Interviewer: The target is barstar, with this sequence: MALNIKMIQCYSDLNETVVLDFMPCKEEDYDFIYDFYDQTNTEFLRIFETDYTRLIGPYLQPLFPLRDPITFELQPKFDSCFDQLLSKEDWEKLLDVLTFEALPNVIKKEKYFYESFISWHKKQLGWADMIMIEGNQ

The starting nanobody is: QVQLQESGGGLVQAGGSLRLSCAASERLDDLNAMGWYRQAPGKEREFVATINWDDDTGYADSVKGRFTISRDNAKNTVYLQMNSLKPEDTAVYYCAAFKRVGKRRVRYWGQGTQVTVSS

Designer: All structures and binding outcomes here are computed predictions, with nothing measured experimentally.

Interviewer: Numbering each chain sequentially, what does proline in place of Arg105, in the binder's CDR3, do?

Designer: Arg105 has no contacts to describe, since the starting design cannot be placed reliably on the target. The mutation is predicted to be helpful. Pro105 rests against target Thr71, and its backbone hydrogen-bonds to target Tyr30, so this spot may suit certain uncharged side chains. This variant becomes the template, the best design so far, on which further mutations are made.

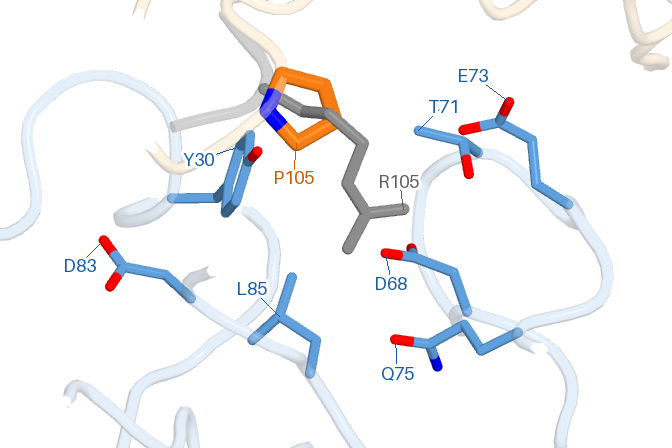
Proline (orange) in place of binder Arg105 (gray), with target residues including Tyr30 and Thr71 in blue. Each close-up shows one of several predicted models, with close polar atoms joined by dashes; only those that persist from model to model count as bonds in the text.

Interviewer: And histidine in place of Phe98, also in CDR3?

Designer: Phe98 lies against target Ile70 and Thr71. Predicted binding is greatly reduced, and no dependable binding pose remains. Histidine's smaller, more polar ring probably covers that nonpolar patch poorly.

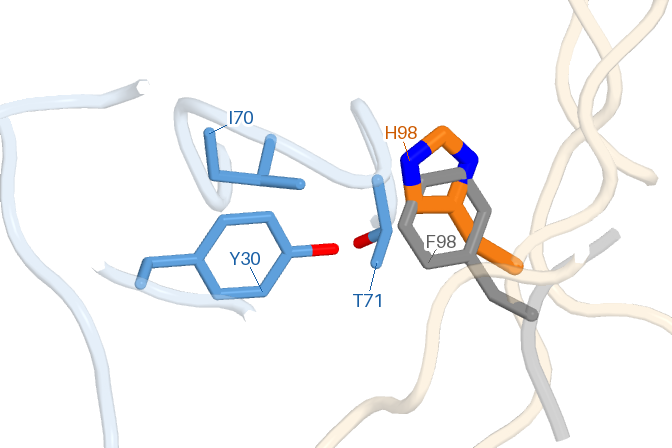
Histidine in place of binder Phe98, with target Tyr30, Ile70 and Thr71.

Interviewer: What about aspartate in place of Asn32, together with tyrosine in place of Phe98?

Designer: Asn32, in CDR1, hydrogen-bonds to target Glu73, while Phe98 covers target Ile70 and Thr71. The pair is predicted to be very damaging, leaving the binder's position uncertain. Aspartate could repel Glu73, and tyrosine could bury an unpaired hydroxyl, but their effects cannot be separated.

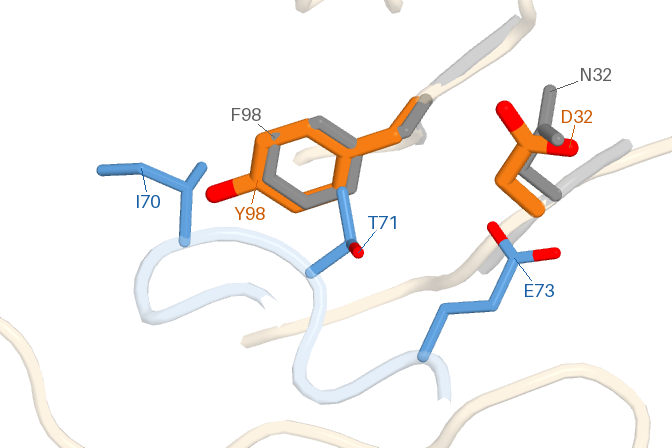
Aspartate in place of binder Asn32 and tyrosine in place of Phe98, with target Ile70, Thr71 and Glu73.

Interviewer: How does aspartate in place of Pro105 fare?

Designer: The proline contacts target Tyr30 and Thr71. This replacement is predicted to be harmful, and the complex is no longer well defined. A charged group may be costly to strip of water beside Thr71.

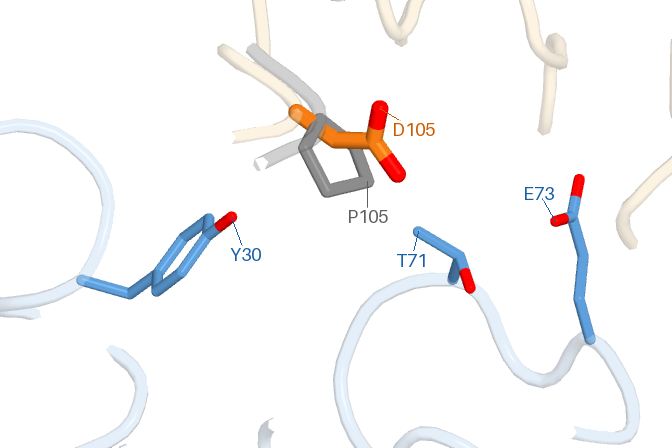
Aspartate in place of binder Pro105, with target Tyr30, Thr71 and Glu73.

Interviewer: What happens with lysine in place of Arg107?

Designer: This CDR3 arginine forms salt bridges with target Glu27 and Asp31. Predicted binding is sharply reduced, with no trustworthy pose. Lysine keeps the charge, so the likely difference is geometry: arginine's broad, flat guanidinium can span neighboring carboxylates more readily than lysine's compact amine.

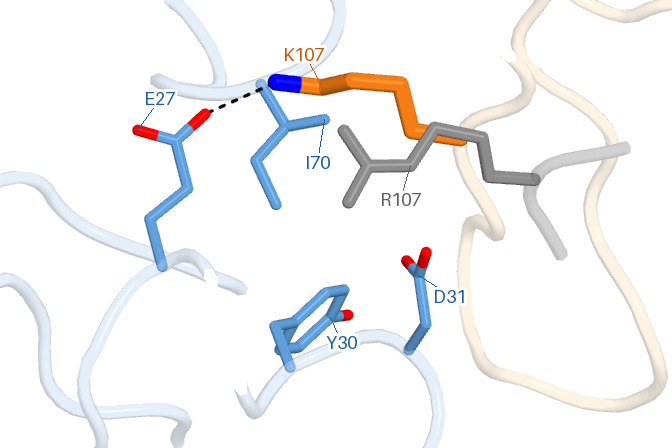
Lysine in place of binder Arg107, with target Glu27, Tyr30 and Asp31.

Interviewer: And asparagine in place of Gly102, with alanine in place of Lys103?

Designer: In CDR3, Gly102 grazes target Phe82. Lys103 lies along target Phe82 and Asp83, holds Asp83 through a salt bridge and a backbone-to-backbone hydrogen bond, and hydrogen-bonds to the backbone of target Gly135. The variant is predicted to be very harmful, and it finds no convincing placement. Alanine lacks lysine's reach and charge, while asparagine may restrict a turn that glycine allows. Either could be responsible.

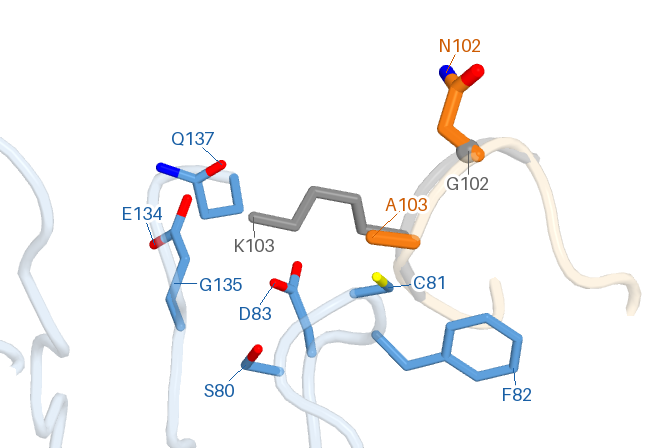
Asparagine in place of binder Gly102 and alanine in place of Lys103, with target Phe82, Asp83 and Gly135.

Interviewer: What about leucine in place of Pro105?

Designer: The template's proline still meets target Thr71 and bonds through its backbone to target Tyr30. Leucine is predicted to be severely damaging, leaving no reliable pose. Being nonpolar is apparently not enough here; leucine's branched end may fit badly.

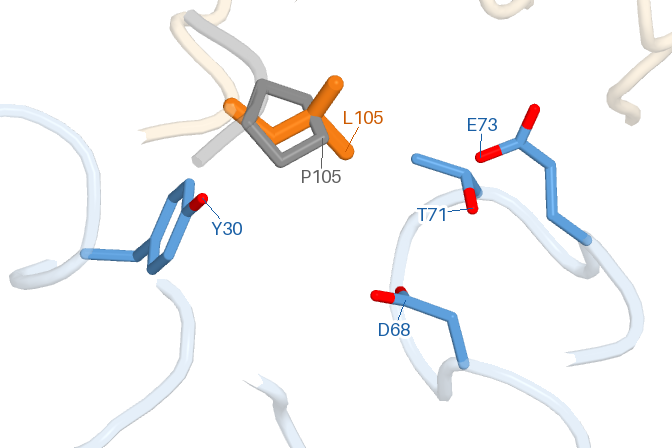
Leucine in place of binder Pro105, with target Tyr30, Asp68 and Thr71.

Interviewer: In CDR2, what does threonine in place of Asn52 do?

Designer: Asn52 only brushes target Arg67, Phe72 and Glu73. Predicted binding is greatly improved, making this the new template. Thr52 settles against Phe72 and Glu73, and its compact, methyl-bearing side chain probably fits that target strand more snugly.

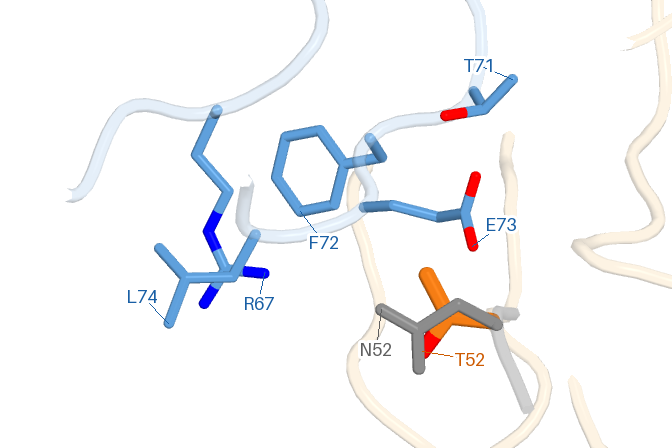
Threonine in place of binder Asn52, with target Arg67, Phe72 and Glu73.

Interviewer: And methionine in place of both Pro105 and Val106?

Designer: Pro105 contacts target Tyr30 and Thr71, and Val106 just reaches Tyr30. The pair is predicted to be advantageous and joins the template. Met105 keeps proline's contacts, while Met106 has no lasting partner. Nearby, binder Lys103 gains packing and a salt bridge with target Glu134, and binder Arg104 shifts its packing from target Tyr30 to Tyr34. Flexible, unbranched methionine may fit where leucine does not, letting the loop resettle, though this variant alone cannot assign the credit.

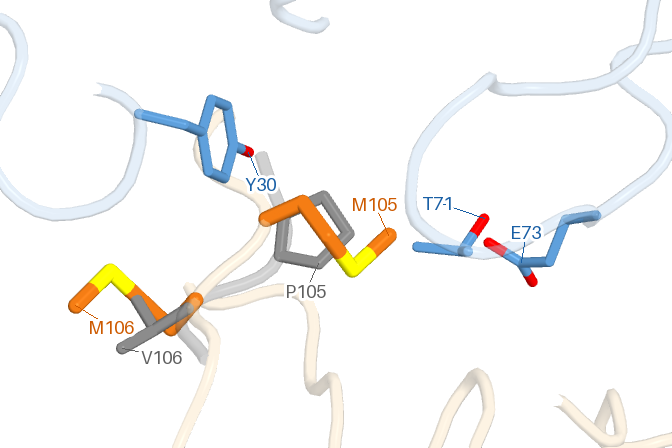
Methionine in place of binder Pro105 and Val106, with target Tyr30, Thr71 and Glu73.

Interviewer: How does arginine in place of Trp53 fare?

Designer: This CDR2 tryptophan leans on target Glu73 and hydrogen-bonds to it. The mutation is predicted to be helpful and is carried forward. Arg53 hardly touches Glu73, although binder Arg104 gains a hydrogen bond to the backbone of target Tyr30. The local contacts do not explain the gain; longer-range attraction to an acidic surface is one possibility.

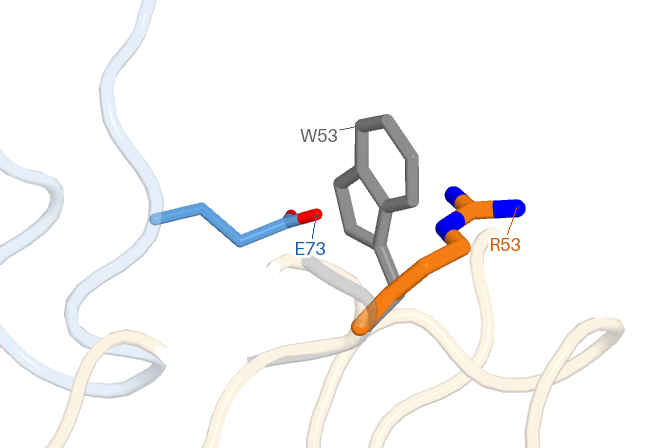
Arginine in place of binder Trp53, with target Glu73.

Interviewer: What about serine in place of Asp29?

Designer: Asp29, in CDR1, has no persistent contact with the target. Predicted binding is essentially unchanged, and the template keeps aspartate. Serine finds no partner either, which probably explains the indifference. Binder Arg104 loses its bond to the backbone of target Tyr30, suggesting that bond matters little.

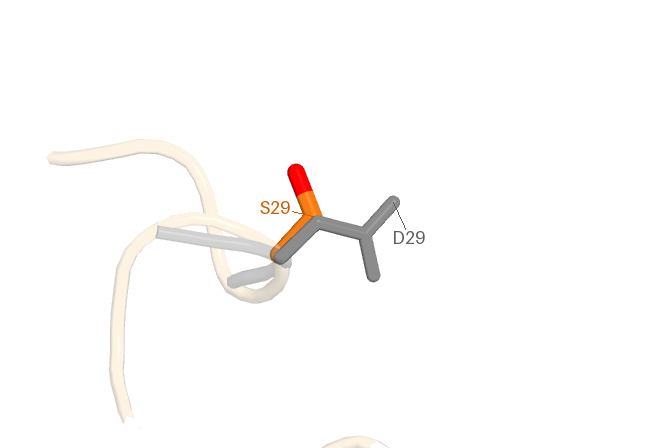
Serine in place of binder Asp29, with no target residue close enough to draw.

Interviewer: And valine in place of Met106?

Designer: Met106 does not consistently touch the target. Restoring valine is predicted to be harmless, with no real gain, so methionine stays. Valine also lacks a stable contact, which points to Met105 as the likelier source of the methionine pair's benefit.

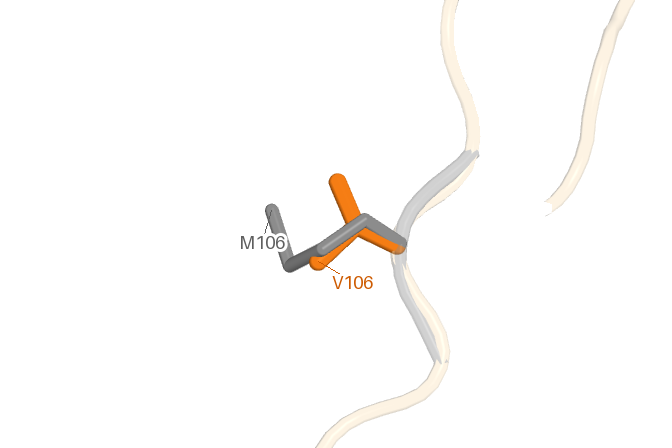
Valine in place of binder Met106, with no target residue near enough to show.

Interviewer: What happens with asparagine in place of Thr52 and phenylalanine in place of Lys103?

Designer: Thr52 sits against target Phe72 and Glu73. Lys103 contacts target Phe82, Asp83 and Gly135 and forms a salt bridge with Glu134. Predicted binding is reduced. Asn52 touches Glu73 and hydrogen-bonds to Phe72's backbone, while Phe103 retains only the backbone bond to Asp83. Binder Thr50 loses a hydrogen bond to target Thr71, and binder Arg107 gains one to the backbone of target Glu27. Losing lysine's contacts plausibly hurts, but giving up threonine could account for the drop by itself.

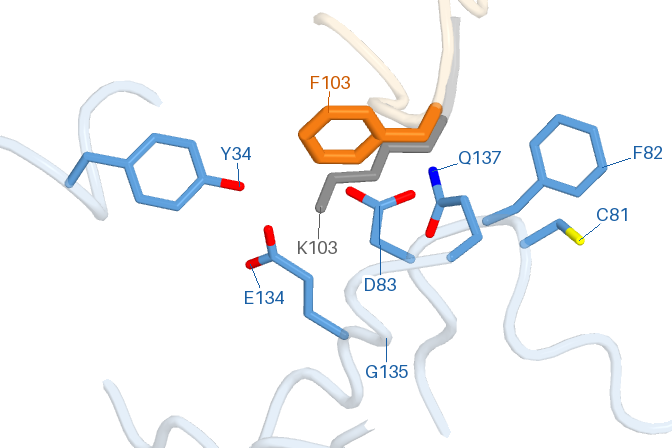
Phenylalanine in place of binder Lys103, with target Phe82, Asp83, Glu134 and Gly135.

Interviewer: And glutamate in place of Thr50, with arginine in place of Thr57?

Designer: In CDR2, Thr50 hydrogen-bonds to the backbone of target Thr71 and rests on Phe72; Thr57 has no regular partner. The variant is predicted to be highly damaging, with no well-defined complex. A longer, charged residue at the close-fitting position 50 is the likelier cause, but arginine may contribute.

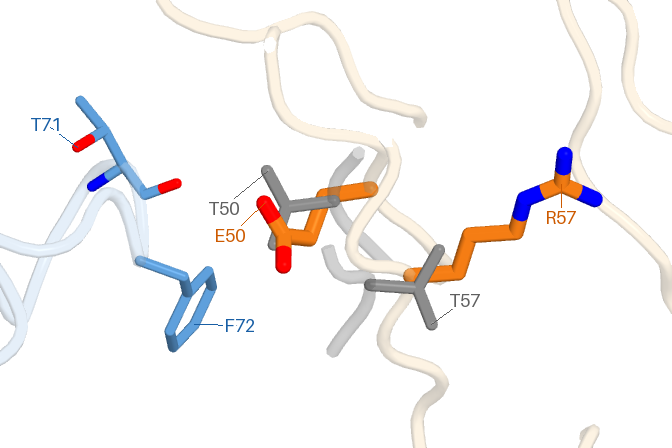
Glutamate in place of binder Thr50 and arginine in place of Thr57, with target Thr71 and Phe72.

Interviewer: What does tryptophan in place of Phe98 do?

Designer: Phe98 still covers target Ile70 and Thr71. The mutation is predicted to be harmful. Trp98 keeps those contacts and reaches target Tyr30, and binder Tyr37 gains a hydrogen bond to target Glu27. These added contacts do not explain the loss, though the larger ring may strain the fit.

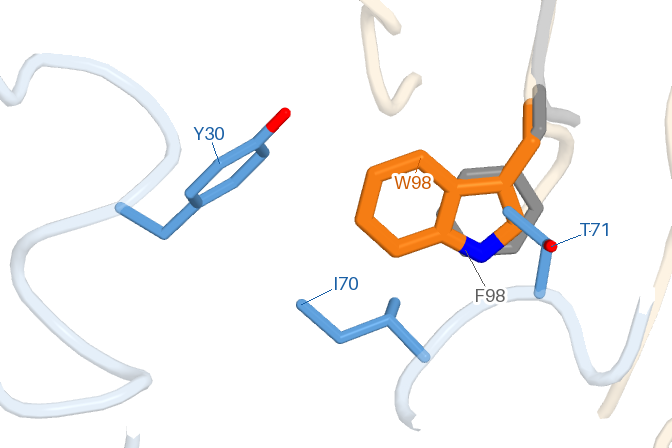
Tryptophan in place of binder Phe98, with target Tyr30, Ile70 and Thr71.

Interviewer: Which design comes out best overall?

Designer: The template carrying Thr52, Arg53, Met105 and Met106, whose predicted binding is greatly improved over the start, with a confidently modelled interface.

Its sequence is: QVQLQESGGGLVQAGGSLRLSCAASERLDDLNAMGWYRQAPGKEREFVATITRDDDTGYADSVKGRFTISRDNAKNTVYLQMNSLKPEDTAVYYCAAFKRVGKRMMRYWGQGTQVTVSS

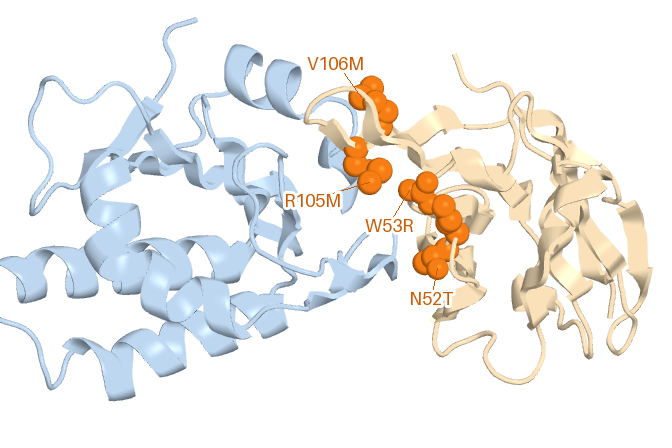
The whole final complex, with the target pale blue, the binder pale orange and side chains that differ from the start as orange spheres.

Interviewer: So what does this target want from a binder?

Designer: Along target residues Ile70 to Glu73, the predictions favor closely fitting, uncharged binder side chains: phenylalanine at 98, threonine at 52 and methionine at 105, with proline a workable alternative there. Binder Asn32 and Thr50 add hydrogen bonds, though neither is varied alone.

Around that patch, they favor positive binder residues facing the target's acids: Arg107 with Glu27 and Asp31, Lys103 with Glu134, and Arg104 with Asp83. The evidence is firmest for Arg107. Arginine is also preferred to tryptophan at 53, while binder positions 29 and 106 tolerate the mutations tried.

The predictions disfavor histidine or tryptophan at 98, arginine, aspartate or leucine at 105, and lysine at 107. Less certainly, they argue against acidic residues at 32 or 50 and against replacing Lys103. At this modelled interface, a side chain needs the shape that fits as well as suitable charge or hydrophobicity.